Target, a tail assembly chaperone (possibly one domain of it): MDLNNLKPTRAEEGAVMEVLHPDTEEVIEGMTVTLLGQDSSVFKNLKRRKQNAMLTRMSKGKKAVSMDADTLERDALDEVVALTVDWKGFELDGKKLPFNDENARMVYSEYEWLMQQAQEFVANRSNFF
Starting design, a 63-residue minibinder: MSRRKKRGLAWLLAQLEKAGEDYFGNIPISVTVEEDESKESVKKKINEKLKEAEEEYVKRVNQ

Tail assembly chaperones help phages build their tails. The site on this one is mostly helical. Acidic residues (D70, E73, D75, E79, E112) lie close to basic ones (K47, K50, R57), with hydrophobic side chains such as M54, M58, L72, A76 and M115 among them. A loop, S66 to A69, borders the helices. The binder answers with two helices: the first carries W11, residue 15, residue 18, D22 and Y23, and the second carries K39, K43, I46, N47, L50, E54 and Y57.

Each design below puts its mutations on the incumbent, the best design so far, which at first is the starting design. Structures and outcomes alike are computed from models and interface scoring; nothing here was measured at the bench.

The first design is R7→N/F24→Y. Both residues sit in binder loops: R7 only grazes the target's Q116, while F24 packs against M54. Incorporating R7→N/F24→Y is predicted to boost affinity, so the pair becomes the incumbent. N7 has no lasting contact, and Y24 lies lightly against M54, S66 and M67. A tyrosine keeps the aromatic ring and adds a polar hydroxyl, which may suit this mixed surface, but the two mutations are not separated.

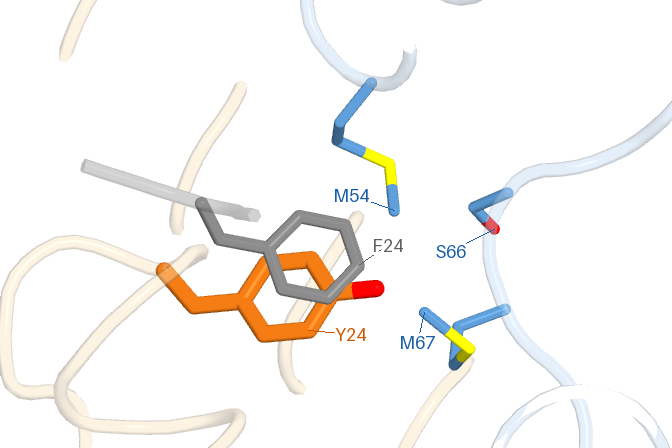
F24→Y beside target residues M54, S66 and M67, with the old side chain in gray, the new one in orange and the target in blue. Only one of the repeated predictions is pictured each time, with dashes for its possible hydrogen bonds; a bond that most other predictions lack is treated as absent in the text.

Next comes Q15→M, on the first helix, where Q15 packs on the target's A76. The Q15→M substitution is predicted to enhance affinity for the target, and it is carried forward. M15 reaches L72 and Q119 as well as A76, and elsewhere the binder's E54 gains a salt bridge with R57. The likely reason is that a flexible, hydrophobic side chain covers more of the nonpolar surface here than glutamine does.

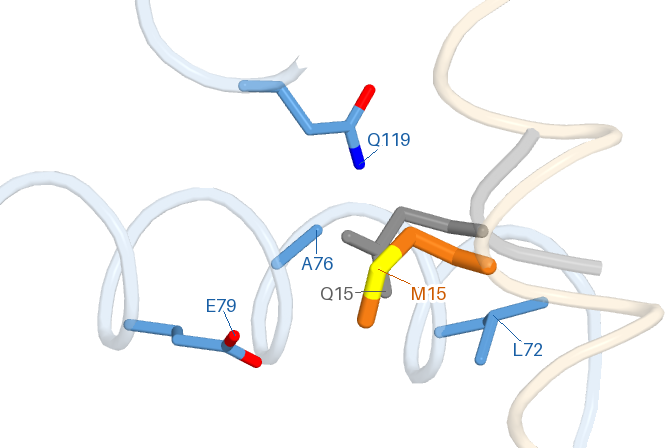
Q15→M beside target residues L72, A76, E79 and Q119.

K18→R changes a first-helix residue that, as lysine, just brushes the target's F43. Engineered into the incumbent, the K18→R mutation is predicted to tighten binding to the target, and R18 stays. It now packs on F43 and forms a salt bridge with E79. Lysine and arginine carry the same charge, so the gain probably comes from arginine's longer, broader head group finding both partners.

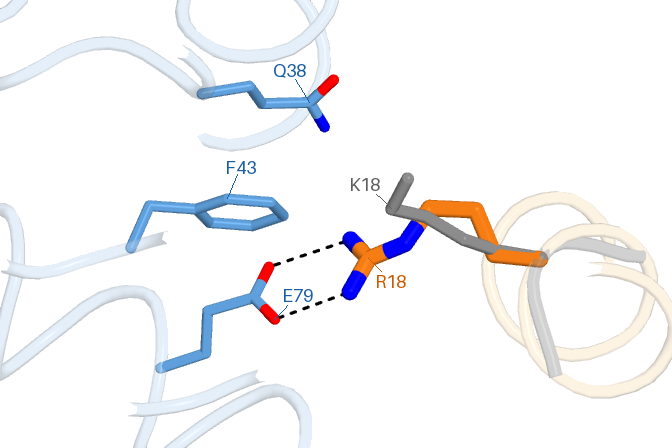
K18→R beside target residues Q38, F43 and E79.

M15→R/R18→K/L50→V touches both helices. In the incumbent, M15 packs on L72, A76 and Q119, R18 on F43 with a salt bridge to E79, and L50 on M67 and D68. The predicted outcome of M15→R/R18→K/L50→V for engagement of the target is a loss, and the incumbent stands. R15 does pair with E79 and hydrogen-bond to Q119, but it also sits near K50, as K18 does near K47. Repulsion between like charges may contribute; the design cannot say which mutation costs most.

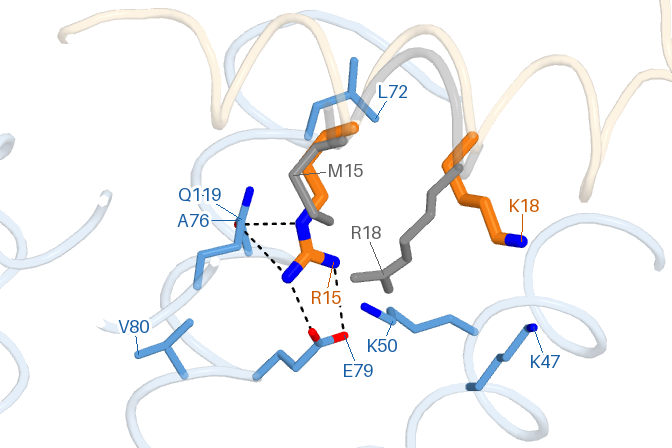
M15→R and R18→K beside target residues K47, K50, L72, A76, E79, V80 and Q119.

N7→A/N47→H pairs a loop residue with one on the second helix. N7 now packs on the target's W113, while N47 packs on D68 and its side chain hydrogen-bonds to the backbone of A69. Next to the incumbent, the N7→A/N47→H variant is predicted to bind the target far worse, and it is dropped. A7 keeps the W113 contact. H47 still packs on D68 but loses the hydrogen bond to A69, which is the likelier source of the damage, though neither mutation is tested alone.

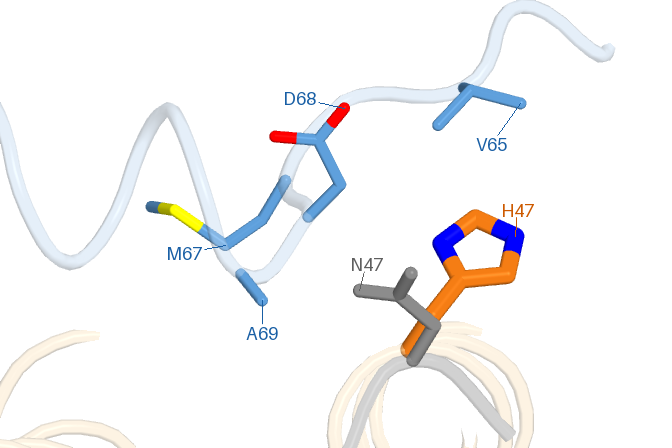
N47→H beside target residues V65, M67, D68 and A69.

A14→F replaces a small first-helix residue that only skims the target's Q119. What A14→F does to binding, by prediction, is weaken it severely, so alanine stays. Yet F14 packs on both Q119 and A123, more than alanine manages. The contacts therefore don't explain the result. A phenylalanine needs far more room than an alanine, and the cost may lie in making that room.

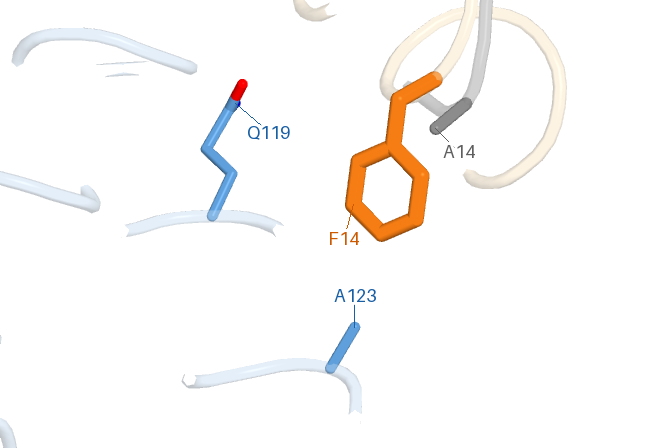
A14→F beside target residues Q119 and A123.

R3→K is a like-for-like swap of charge near the binder's N-terminus, where R3 forms a salt bridge with the target's E25. Incorporating R3→K is predicted to leave affinity about where it was, and the mutation is not kept. K3 makes no lasting contact with the target, so the salt bridge to E25 seems to be worth little in this model.

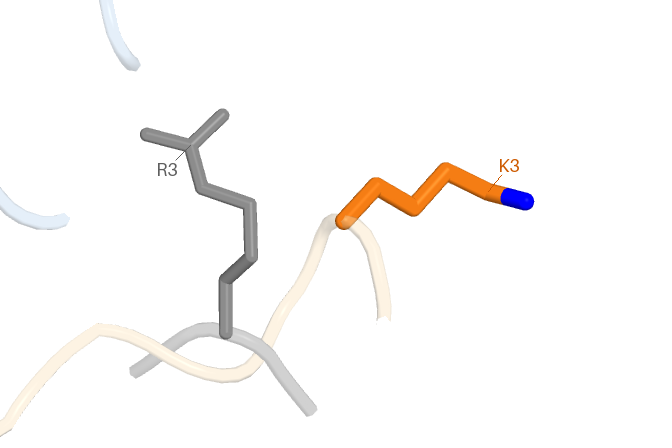
R3→K, with the old binder laid onto the new pose; no target residue is close enough to be drawn.

R18→K/E54→Q/E55→M alters one residue on the first helix and two on the second. R18 packs on F43 and pairs with E79; E54 pairs with R57 and packs on M58; E55 has no steady contact. The R18→K/E54→Q/E55→M substitution is predicted to reduce affinity for the target, and the incumbent remains. K18 finds no steady partner, Q54 merely skims A64, V65 and S66, and M55 touches nothing. Two salt bridges are gone, a plausible reason for the loss, though their shares can't be split.

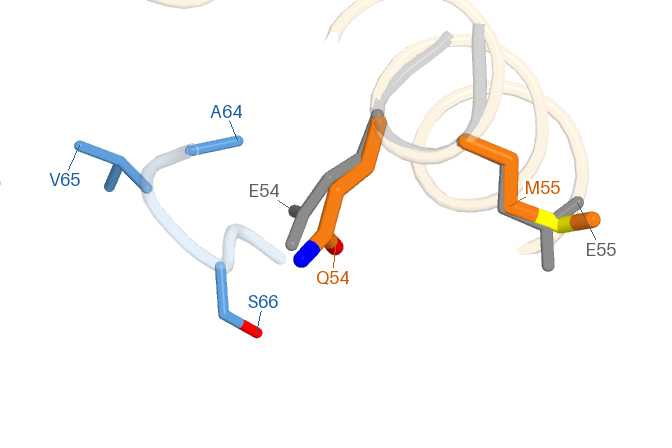
E54→Q and E55→M beside target residues A64, V65 and S66, with the old binder laid onto the new pose.

L50→V now appears alone. L50, on the second helix, packs on the target's M67 and D68. Engineered into the incumbent, the L50→V mutation is predicted to preserve binding to the target, with no gain to carry forward. V50 keeps M67 and gives up D68. Both side chains are hydrophobic, and the shorter one seems to cover enough of M67. This also makes L50→V an unlikely culprit in the earlier triple mutant.

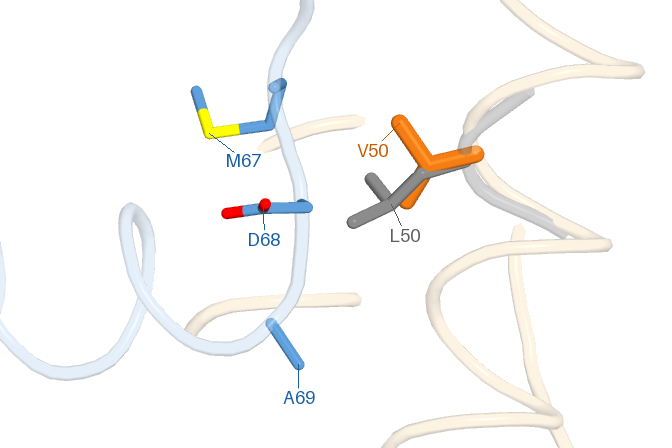
L50→V beside target residues M67, D68 and A69.

K39→N removes a positive charge from the second helix, where K39 forms salt bridges with the target's E73 and E112. The predicted outcome of K39→N for engagement of the target is a large loss, and K39 is retained. N39 has no steady contact. Asparagine is shorter and uncharged, so it cannot replace the lysine between two glutamates. D22 also changes partner, from K47 to K50.

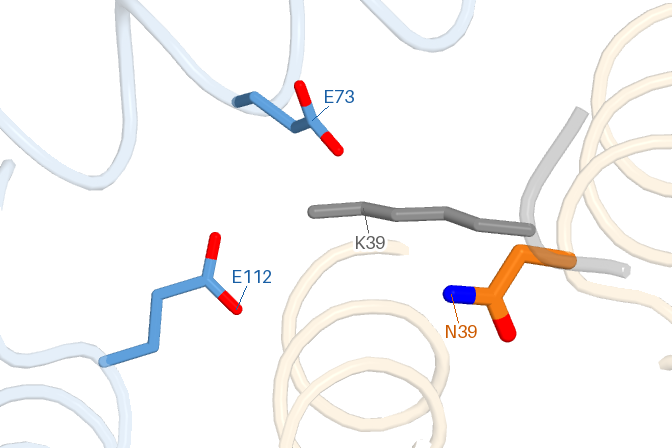
K39→N beside target residues E73 and E112.

M15→Q restores the starting residue at a position where M15 packs on L72, A76 and Q119. Next to the incumbent, the M15→Q variant is predicted to bind the target about equally well, and M15 stays in place. Q15 keeps only A76. The methionine's advantage, seen when it first came in, does not show here, where residue 18 is already arginine. Its extra hydrophobic contact is probably a modest help at best.

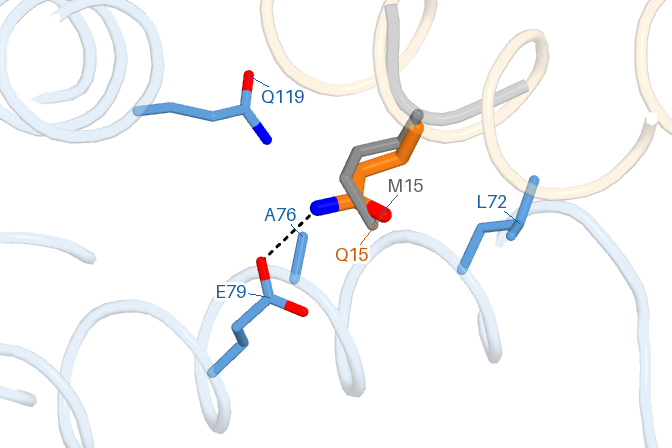
M15→Q beside target residues L72, A76, E79 and Q119.

E55→Y places a large aromatic on the second helix, at a position where E55 has no steady contact with the target. What E55→Y does to binding, by prediction, is leave it much as it is, and the incumbent is unchanged. Y55 finds no steady contact either, though E54 stops packing on M58. The side chain most likely points away from the interface, so its chemistry matters little.

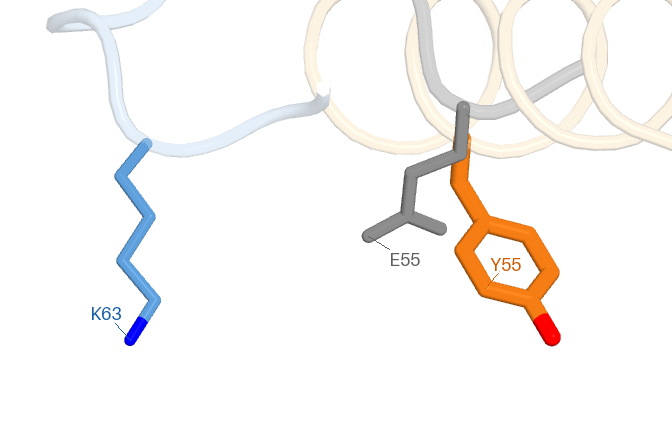
E55→Y, with target residue K63 drawn.

G8→P changes the loop just before the first helix, where G8 grazes the target's E112 and Q116. Incorporating G8→P is predicted to boost affinity, and P8 joins the incumbent. P8 itself only grazes Q116, while M15 now packs on D75 too. Direct contacts explain little. Proline is much more rigid than glycine, so a steadier loop is a reasonable guess.

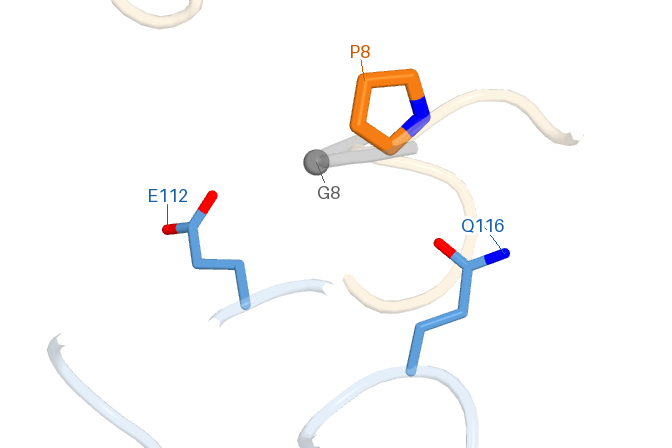
G8→P beside target residues E112 and Q116.

R18→K/E48→A/E54→Q again changes the two residues that pair with E79 and R57, and adds E48, a second-helix residue with no steady contact. The R18→K/E48→A/E54→Q substitution is predicted to reduce affinity for the target greatly, and none of it is kept. K18 and A48 make no steady contact, and Q54 only brushes V65, S66 and M67. D22 also loses its salt bridge with K47. Lost charge pairing is the likely theme, with the individual shares unknown.

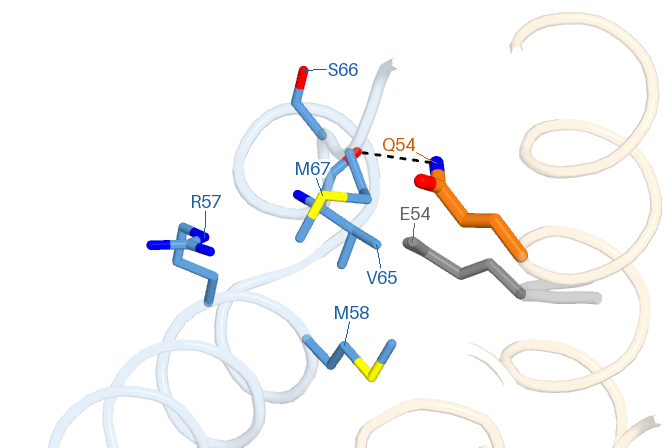
E54→Q beside target residues R57, M58, V65, S66 and M67.

A14→F/N26→G/I27→M brings back phenylalanine at 14, beside two loop mutations. A14 only skims Q119, and neither N26 nor I27 holds a steady contact. Engineered into the incumbent, the A14→F/N26→G/I27→M combination is predicted to tighten binding to the target, and all three are carried forward. F14 packs on Q119 and A123, just as it did alone, while G26 and M27 touch nothing. The contacts don't show why phenylalanine is now tolerated; the loop changes or P8 may help accommodate it.

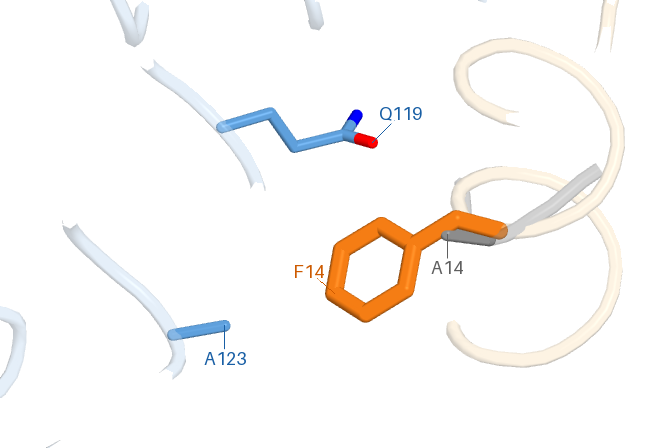
A14→F beside target residues Q119 and A123.

K6→H/N7→Y/W11→S alters two loop residues and the first helix's tryptophan. K6 skims E25, Q116 and E120, and N7 skims Q116. W11 packs on E73, A76, E112, M115 and Q116, with a side-chain hydrogen bond to E112 and a backbone one to Q119. The predicted outcome of K6→H/N7→Y/W11→S for engagement of the target is a heavy loss, so the incumbent keeps its tryptophan. H6 gains contacts with P22 and W113, but S11 retains only M115. Swapping a large aromatic for a tiny polar residue probably does most of the harm, though the three were not separated.

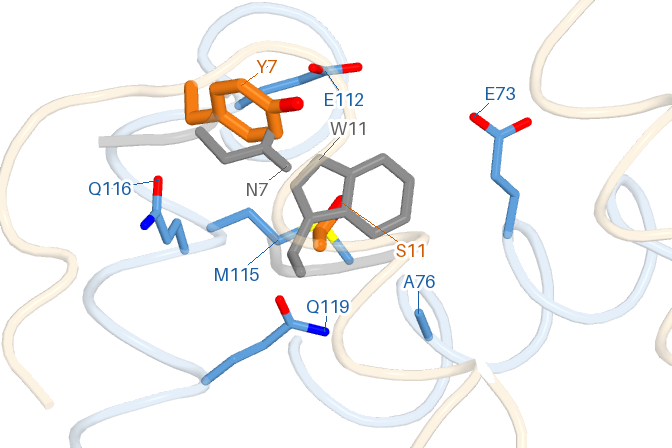
W11→S and N7→Y beside target residues E73, A76, E112, M115, Q116 and Q119.

The best design overall is therefore the A14→F/N26→G/I27→M one, which also carries N7, P8, M15, R18 and Y24, and is predicted to bind far better than the start: MSRRKKNPLAWLLFMLERAGEDYYGGMPISVTVEEDESKESVKKKINEKLKEAEEEYVKRVNQ

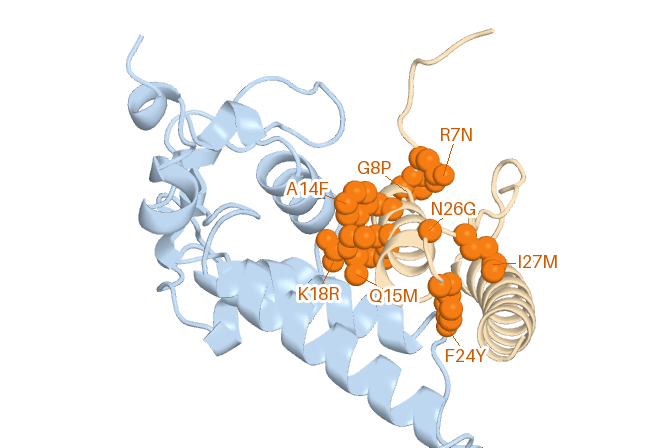
The whole final complex, with the target in pale blue, the binder in pale orange and the side chains that differ from the start as orange spheres.

What the predictions favor is a binder that matches this target's charges and covers the nonpolar patches between them. The clearest need is a lysine at 39, between E73 and E112; losing it alone is costly. Position 18 wants arginine, for E79: lysine is weaker there, and every combination that restores it loses. An acid at 54, facing R57, looks worth keeping, although glutamine was tried only alongside R18→K. W11 should stay large and aromatic over A76 and M115, and N47 should keep its hydrogen bond to A69's backbone, with the caution that both were changed only in company. K43, paired with D70 and E73, fits the same pattern but was never varied.

Other positions are more forgiving. Position 50 accepts leucine or valine against M67, and 15 accepts methionine or glutamine, while an arginine there, close to K50, appeared only in a losing combination. Positions 3 and 55 tolerated the single changes tried. Phenylalanine at 14 is favored only with its companions, since alone, in an earlier incumbent, it was predicted to do serious harm. The things to avoid are stripping charge from residues that pair with the target, placing positive charge near K47 and K50, and judging a mutation by its contacts alone.